Scientist: The target is a putative periplasmic protein (YceI-like domain) from Campylobacter.

Target sequence: MRKFLLLLLFIGFAHADWMQLDKDHTNVGFVAKHLGIANVAGRFEDYDAAIDFNKTTNTIKSLEAVIKVSSINTQNRARDNNLTKEIFFDTKKVKSIVFKMTGDDRGVIYGDLRIKNITKPVKLNYIYNGVAQDDTGVTKYSFSFVGDIKRKDFDVGKDYPTALISDDVRIVIDVEASLRK

Starting nanobody: ELQLVESGGGLVQAGGSLTVSCAASGRIDDYYPMGWSRQAPGKERELVAGITWSGNTEYADSVKGRFTISRDNAKNTLYLQMNSLKPEDTAMYYCAAREFVARVPTTLDEYEYWGQGTQVTVSG

Co-folded model of the target and the binder:
């Protein structure tokens, strides 16, 4: 009785209608070049985002995201382990990548991206893909973010040859999400 | 492992103000949402306030407009400024933190790290 009443009496915060990510249909991805010629894709598998979505305009009012760096997956275990080391992401010191939207203009989202101990302003192209219902009747929204960063600006392999891993890294993020509640 | 130590509790008159603090060990820039909860005598622990890395805040209805959560990342410290205190605010106040969540946690069990608490007693 007390445990059941406790569950009913543990009043959490009332919060805004933020989005819930569908991680089975969301990809937080990136692409770099190997030898200047081959695209090597990777993704992060553990992340969360607070997204305040305006369903009237299909735009994002605010966005804050956190990524667990050790969840990196380039489909090469030895490379993934090496990317966590001091020369690259140095996950023993900083475990997360953080992004906070600062504004938007004409389909471009501006924000502050932190990798390691370095925060830089970046731009992401925002693409609204649509809305549908899934097979359980839940309304799902899809949108994407595409942008470019330079890994050396964030001290990720700063002295590592660009011929082996390009300095330019393409951000490619595809989201499926529903409204929380 | 992150450790949280609360301080600044004490006895205060109804209608008065008090600020409690929470010192975090190690680097706080990897611990995104932080919050305060409280447990009054004979009652269950309840969420009071929460704050994200970027400064977004949430408050329990019972304290909204009276309490202010804030954080100072340079000092690795979380604050709860409590104004217009009432006898029903008497409780042990606990600091909490969670990793890798972008929103303010809405339940107690989402928090991973907890302090030992600081007592606030409101008389009159």
């Amino acid at each position: 009785m007390r445990k059941f009443l406790l569950l009913l009496l543990f009043i959490g915060f009332a919060h805004a209608d933020w989005m819930q990510l569908d991680k089975d249909h969301t990809n937080v991805g990136f692409v770099a070049k190997h030898l200047g010629i081959a695209n090597v894709a990777g993704r992060f598998e553990d992340y969360d985002a607070a997204i305040d979505f305006n369903k009237t305009t299909n735009t994002i009012k605010s966005l804050e995201a956190v990524i667990k760096v050790s969840s990196i997956n380039t489909q090469n275990r030895a490379r993934d382990n090496n990317l966590t080391k001091e020369i690259f992401f140095d996950t023993k010191k900083v475990k997360s990548i953080v992004f906070k939207m600062t504004g938007d203009d004409r389909g471009v989202i501006y924000g502050d991206l932190r990798i390691k101990n370095i925060t830089k302003p970046v731009k992401l192209n925002y693409i609204y893909n649509g809305v549908a219902q899934d097979d359980t009747g839940v309304t799902k929204y899809s949108f994407s973010f595409v942008g470019d960063i330079k890994r050396k600006d964030f001290d990720v392999g700063k002295d590592y040859p660009t011929a082996l891993i390009s300095d330019d890294v393409r951000i490619v993020i595809d989201v499926e999400a529903s409204l929380r509640k | 492992e992150l450790q949280l130590v609360e301080s600044g509790g004490g006895l205060v008159q109804a209608g008065g103000s008090l600020t409690v603090s929470c010192a975090a060990s190690g680097r706080i820039d990897d611990y995104y949402p932080m919050g305060w909860s409280r447990q009054a005598p004979g009652k269950e622990r309840e969420l009071v306030a929460g704050i994200t890395w970027s400064g977004n805040t949430e408050y329990a209805d019972s304290v909204k407009g009276r309490f202010t959560i804030s954080r100072d990342n340079a000092k690795n410290t979380l604050y709860l400024q409590m104004n217009s205190l009432k006898p029903e605010d008497t409780a042990m106040y606990y600091c909490a933190a969670r990793e890798f969540v972008a929103r303010v946690p809405t339940t107690l069990d989402e928090y991973e790290y907890w302090g030992q608490g600081t007592q606030v007693t409101v008389s009159g």

Colleague: All structures and binding effects here are computed predictions rather than measurements.

Scientist: What does D29N/F100L do, in the binder's CDR1 and CDR3?

Colleague: It is predicted to destabilize the complex greatly. Originally, Asp29 forms a salt bridge with target Arg114, and Phe100 rests against target Ile67, Lys68, Lys95 and Ser96. The mutant cannot be placed reliably, and losing either the charge or the ring could be responsible.

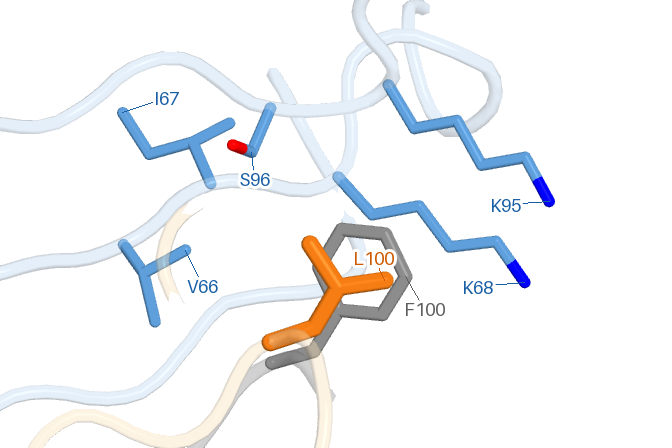
F100L, old side chain gray and new orange, with target Ile67, Lys68, Lys95 and Ser96 in blue. Throughout, dashed lines are the polar contacts of just the one model drawn; some don't hold up in repeat predictions, and the text doesn't count them.

Scientist: And A102G, in CDR3?

Colleague: It is predicted to be very harmful. Ala102 sits against target Asp48, Ala49 and Ala50, its backbone hydrogen-bonded to Asp48. Glycine leaves no dependable arrangement, perhaps because it removes a packing methyl and loosens the loop.

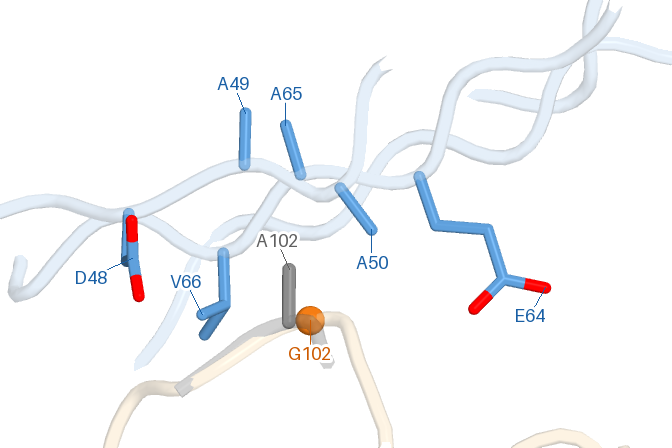
A102G beside target Asp48, Ala49 and Ala50.

Scientist: What about D30E/N56T, in CDR1 and CDR2?

Colleague: This mutant is predicted to stabilize the complex and becomes the current lead. Glu30 keeps the aspartate's contacts, including a salt bridge to target Arg114. Asn56 only grazes target Glu64, whereas Thr56 hydrogen-bonds to target Lys100. Binder Tyr31 and Thr52 gain hydrogen bonds to target Lys95 and Glu64, respectively. These bonds may explain the gain, though neither mutation is isolated.

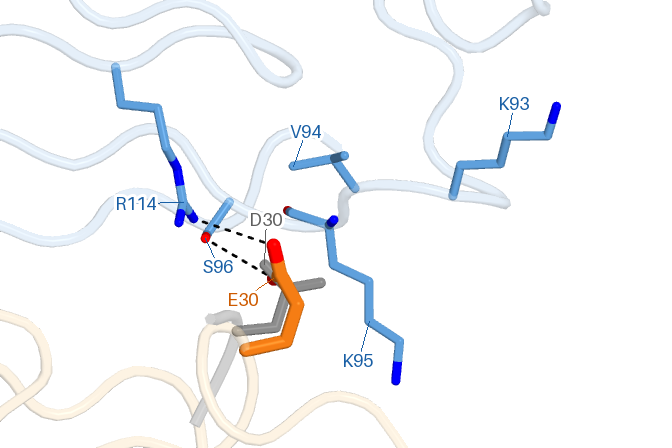
D30E near target Lys95, Ser96 and Arg114.

Scientist: How does D29W/R103D fare?

Colleague: The pair is predicted to be very harmful. It removes Asp29's salt bridge to target Arg114 and reverses the charge of CDR3's Arg103, which touches target Ala50 near Arg180. Any relief of repulsion there seems insufficient, and no convincing complex emerges.

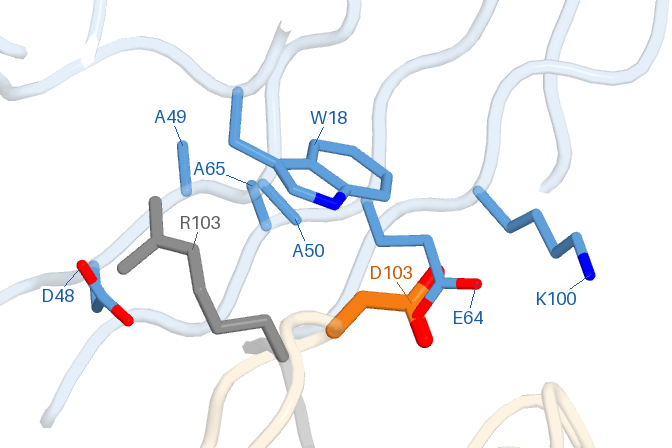
R103D overlaid on the earlier design's pose, near target Trp18, Asp48 and Ala50.

Scientist: And Y31E/F100L?

Colleague: It is predicted to destabilize the complex severely. In CDR1, Glu31 touches target Lys95 but lacks tyrosine's hydrogen bond to it. Leu100 shifts from target Ile67, Lys95 and Ser96 toward Asp46 and Val66. Hydrogen bonds from binder Glu30, Thr52 and Ser54 also disappear, suggesting a wider disturbance.

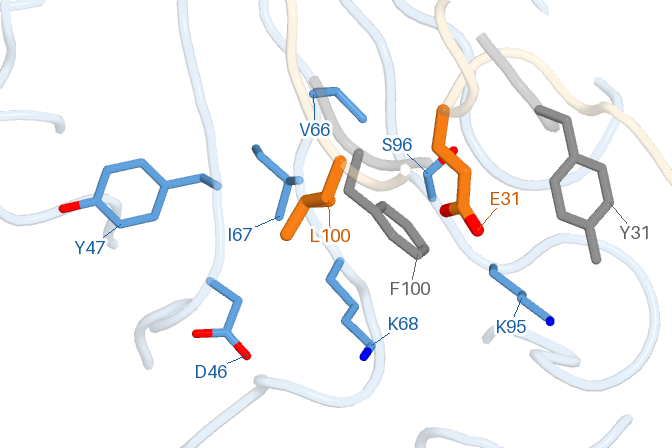
Y31E/F100L with target Asp46, Val66, Lys68 and Lys95.

Scientist: What happens with E30D/W53I?

Colleague: It is predicted to be helpful and becomes the current lead. The restored Asp30 adds packing against target Lys95 and a hydrogen bond to Ser96's backbone. In CDR2, Ile53 exchanges tryptophan's contacts with target Phe99 and Lys100 for Val66, keeping Val98. A branched hydrocarbon plausibly suits those valines, although either mutation could contribute. The gain comes despite losing Asp29's salt bridge and hydrogen bonds from binder Tyr31 and Ser54.

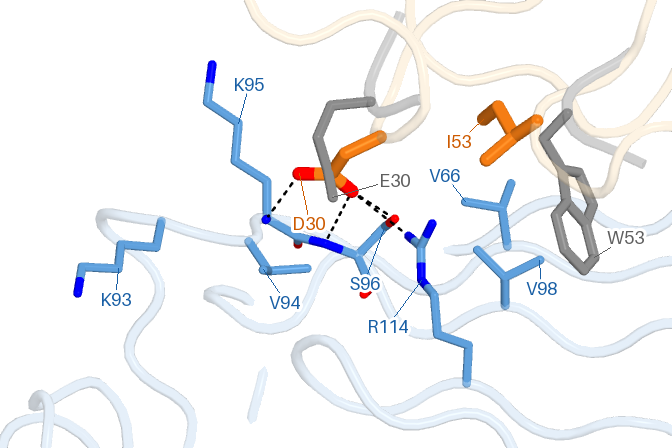
E30D/W53I with target Val66, Ser96, Val98 and Arg114.

Scientist: What about D30E/R103L?

Colleague: This is predicted to be very harmful. Leu103 keeps target Trp18 and adds Ala50 and Arg180, but position 30 loses its salt bridge to target Arg114, and binder Leu47 and Ile53 lose packing. Glu30 makes that bridge in an earlier lead, so its effect probably depends on its surroundings.

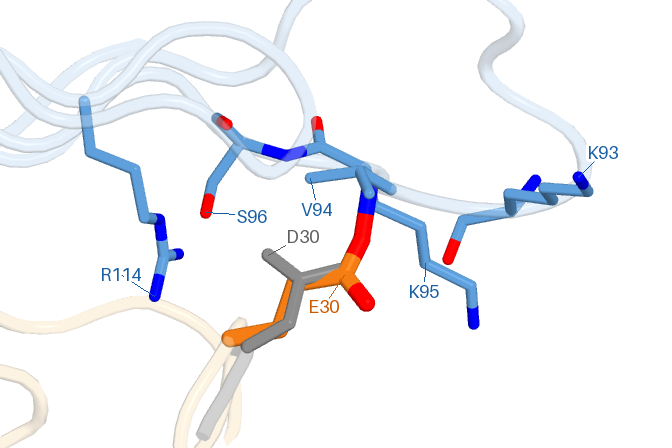
D30E beside target Val94, Ser96 and Arg114.

Scientist: And D30S/R103Y?

Colleague: It is predicted to destabilize the complex. Tyr103 touches target Trp18 just as arginine does. The short, neutral Ser30 loses the bridge to target Arg114 and some hydrogen bonding around Lys95 and Ser96, making it the likelier cause.

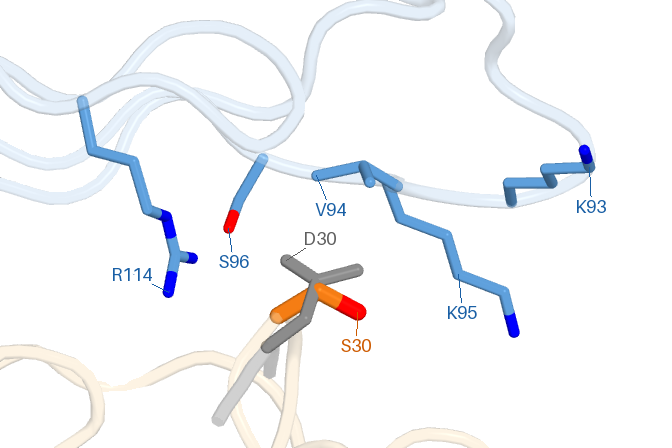
D30S near target Lys95, Ser96 and Arg114.

Scientist: How about F100D/A102V?

Colleague: Together they are predicted to be very harmful, with no reliable placement. Aspartate puts a charge where Phe100 covers a target patch including Tyr47, Val66 and Ile67, while valine may crowd Ala102's site against target Asp48 through Ala50.

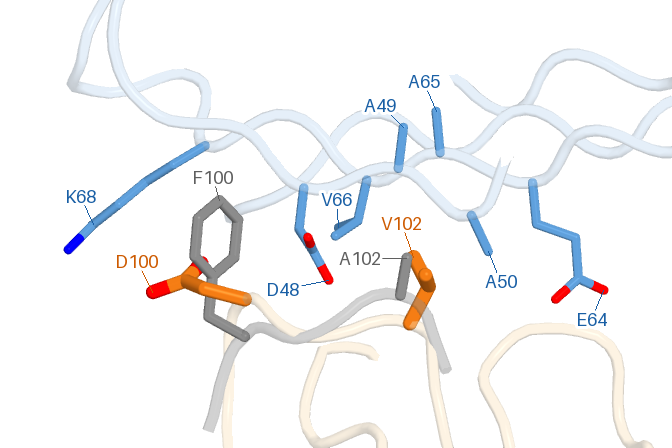
F100D/A102V with target Asp48, Ala50, Val66 and Lys68.

Scientist: What does T52Y do in CDR2?

Colleague: It is predicted to destabilize the complex greatly. Thr52 nestles against target Glu64 and hydrogen-bonds to it. Tyrosine probably carries its hydroxyl too far out, although the mutant's geometry is too uncertain to confirm that.

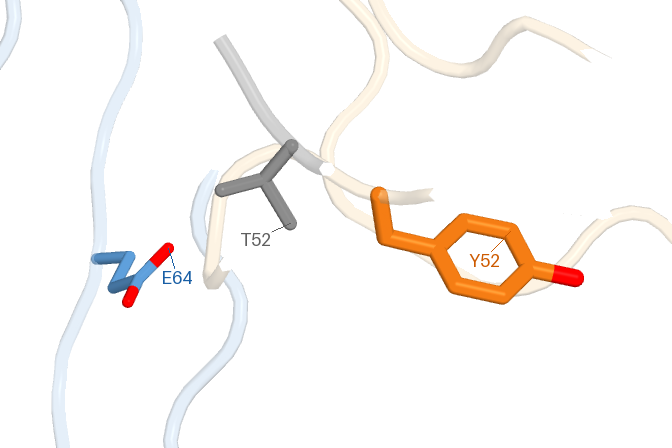
T52Y beside target Glu64.

Scientist: And A102L/R103G?

Colleague: The mutant is predicted to be very harmful. Leu102 keeps alanine's contacts and reaches target Glu64 and Val66, while Gly103 gives up target Trp18. CDR1 gains contacts, but binder Thr52 loses its bond to Glu64, and binder Leu47 leaves target Gly12 and Phe13. Leucine's bulk may shift the binder.

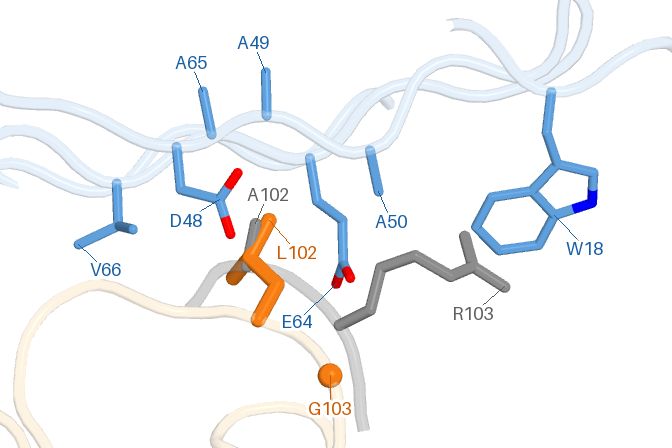
A102L/R103G with target Trp18, Asp48, Glu64 and Val66.

Scientist: What about T56R/E58R, both in CDR2?

Colleague: That is predicted to be harmful. Arg56 replaces threonine's hydrogen bonds to target Glu64 and Lys100 with a salt bridge to Glu64. Arg58 stays against target Phe13 and adds a bond to Ala14's backbone. A neutral hydroxyl at 56 may better suit those oppositely charged partners.

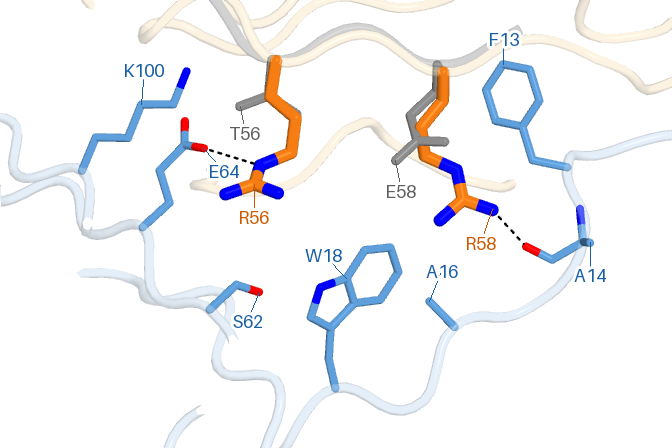
T56R/E58R with target Phe13, Ala14, Glu64 and Lys100.

Scientist: And E58R/R103G?

Colleague: It is predicted to be harmless but no improvement, so the current lead stays. Position 58 loses target Phe13, and position 103 leaves target Trp18, merely brushing Ala50. Neither original side chain seems essential, which points toward A102L and T56R as the problems in the preceding pairs.

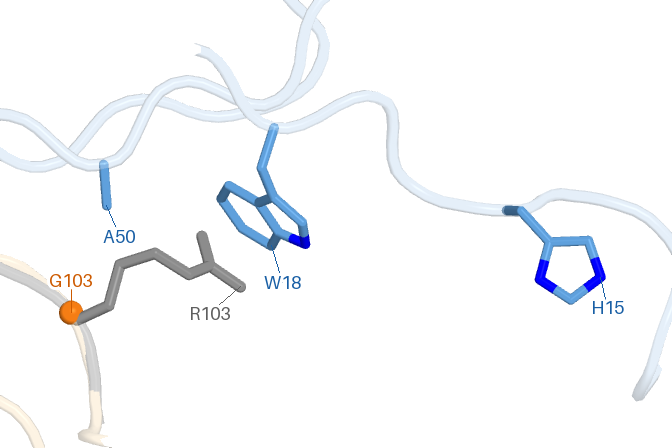
R103G near target His15, Trp18 and Ala50.

Scientist: How does D29G/Y59S fare?

Colleague: It is predicted to destabilize the complex. Gly29 retains the backbone bond to target Arg114, and CDR2's position 59 only skims target Phe13 either way. Binder Asp30 loses its bond to target Ser96's backbone, possibly because glycine loosens CDR1.

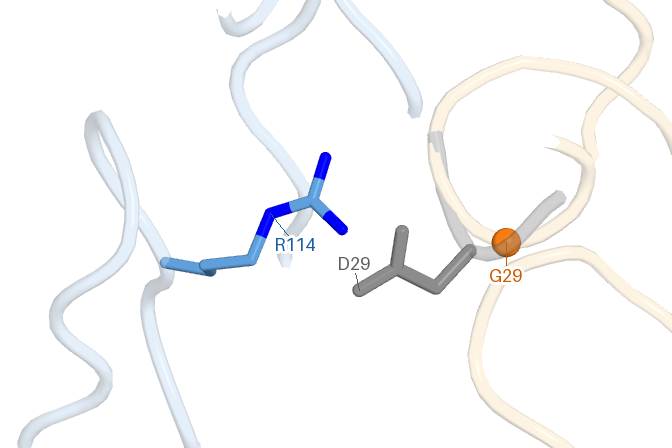
D29G beside target Arg114.

Scientist: What about S54R/F100L?

Colleague: These mutations are predicted to be very harmful, leaving no trustworthy arrangement. CDR2's Ser54 hydrogen-bonds to target Glu64 beside Lys100, where arginine may be too large and positive. Phe100's ring packing is also removed, a feature shared by all these poor F100L mutants, though never isolated.

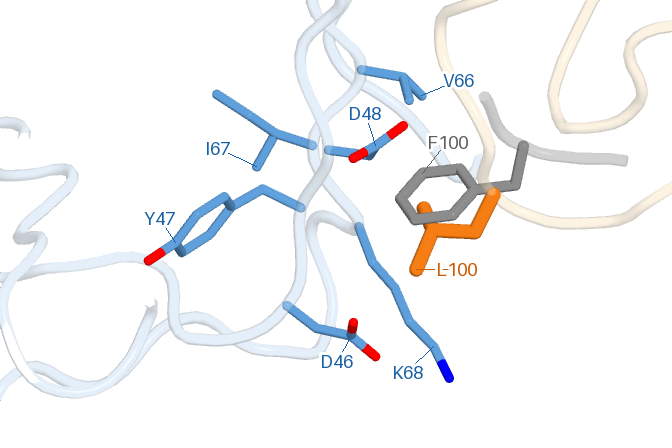
F100L with target Asp46, Tyr47, Val66 and Lys68.

Scientist: And L108P/E112D, in CDR3?

Colleague: The pair is predicted to be helpful and joins the current lead. Neither position touches the target consistently, before or after, so contacts do not explain it. Proline might restrain the loop.

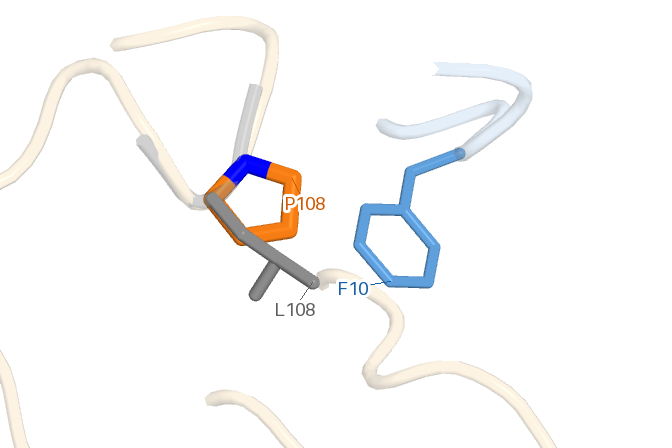
L108P with target Phe10.

Scientist: What does F100W do?

Colleague: It is predicted to stabilize the complex and is carried forward. Trp100 keeps target Val66 and Lys68, exchanging Asp46, Tyr47 and Ile67 for Lys95 and Ser96. Binder Asp30 gains backbone hydrogen bonds to target Ser96 and Arg114, although binder Tyr31 loses target Lys68. The broader ring may better span the lysines' hydrocarbon stems.

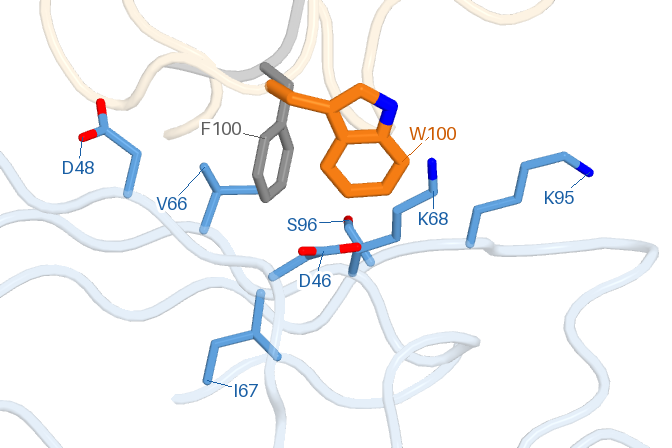
F100W with target Val66, Lys68, Lys95 and Ser96.

Scientist: Which design is best overall?

Colleague: The one carrying W53I/N56T/F100W/L108P/E112D, predicted to form a far more stable complex than the starting nanobody, with a confidently modelled interface.

Its sequence: ELQLVESGGGLVQAGGSLTVSCAASGRIDDYYPMGWSRQAPGKERELVAGITISGTTEYADSVKGRFTISRDNAKNTLYLQMNSLKPEDTAMYYCAAREWVARVPTTPDEYDYWGQGTQVTVSG

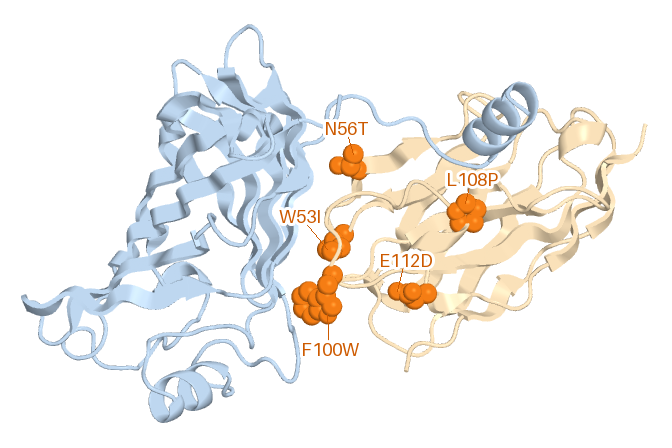
The final complex, target pale blue and binder pale orange, with side chains changed from the start as orange spheres.

Scientist: What does this target want from a binder?

Colleague: In CDR3, the predictions favor a large aromatic at 100, preferably tryptophan, and alanine at 102 against target Asp48 through Ala50. In CDR1, they favor Asp30 engaging target Ser96 and Arg114, with Asp29 and Tyr31 retained. In CDR2, they favor small hydroxyl residues at 52, 54 and 56 around target Glu64 and Lys100, with Ile53 against target Val66 and Val98. Binder Leu47 and Val104 supply hydrophobic packing on target Phe13, while positions 58 and 103 appear more tolerant.

The clearest things to avoid are glycine at 102 and tyrosine at 52. Paired mutations also argue, less directly, against removing the ring at 100, neutralizing 30, enlarging 102, or placing arginine at 54 or 56.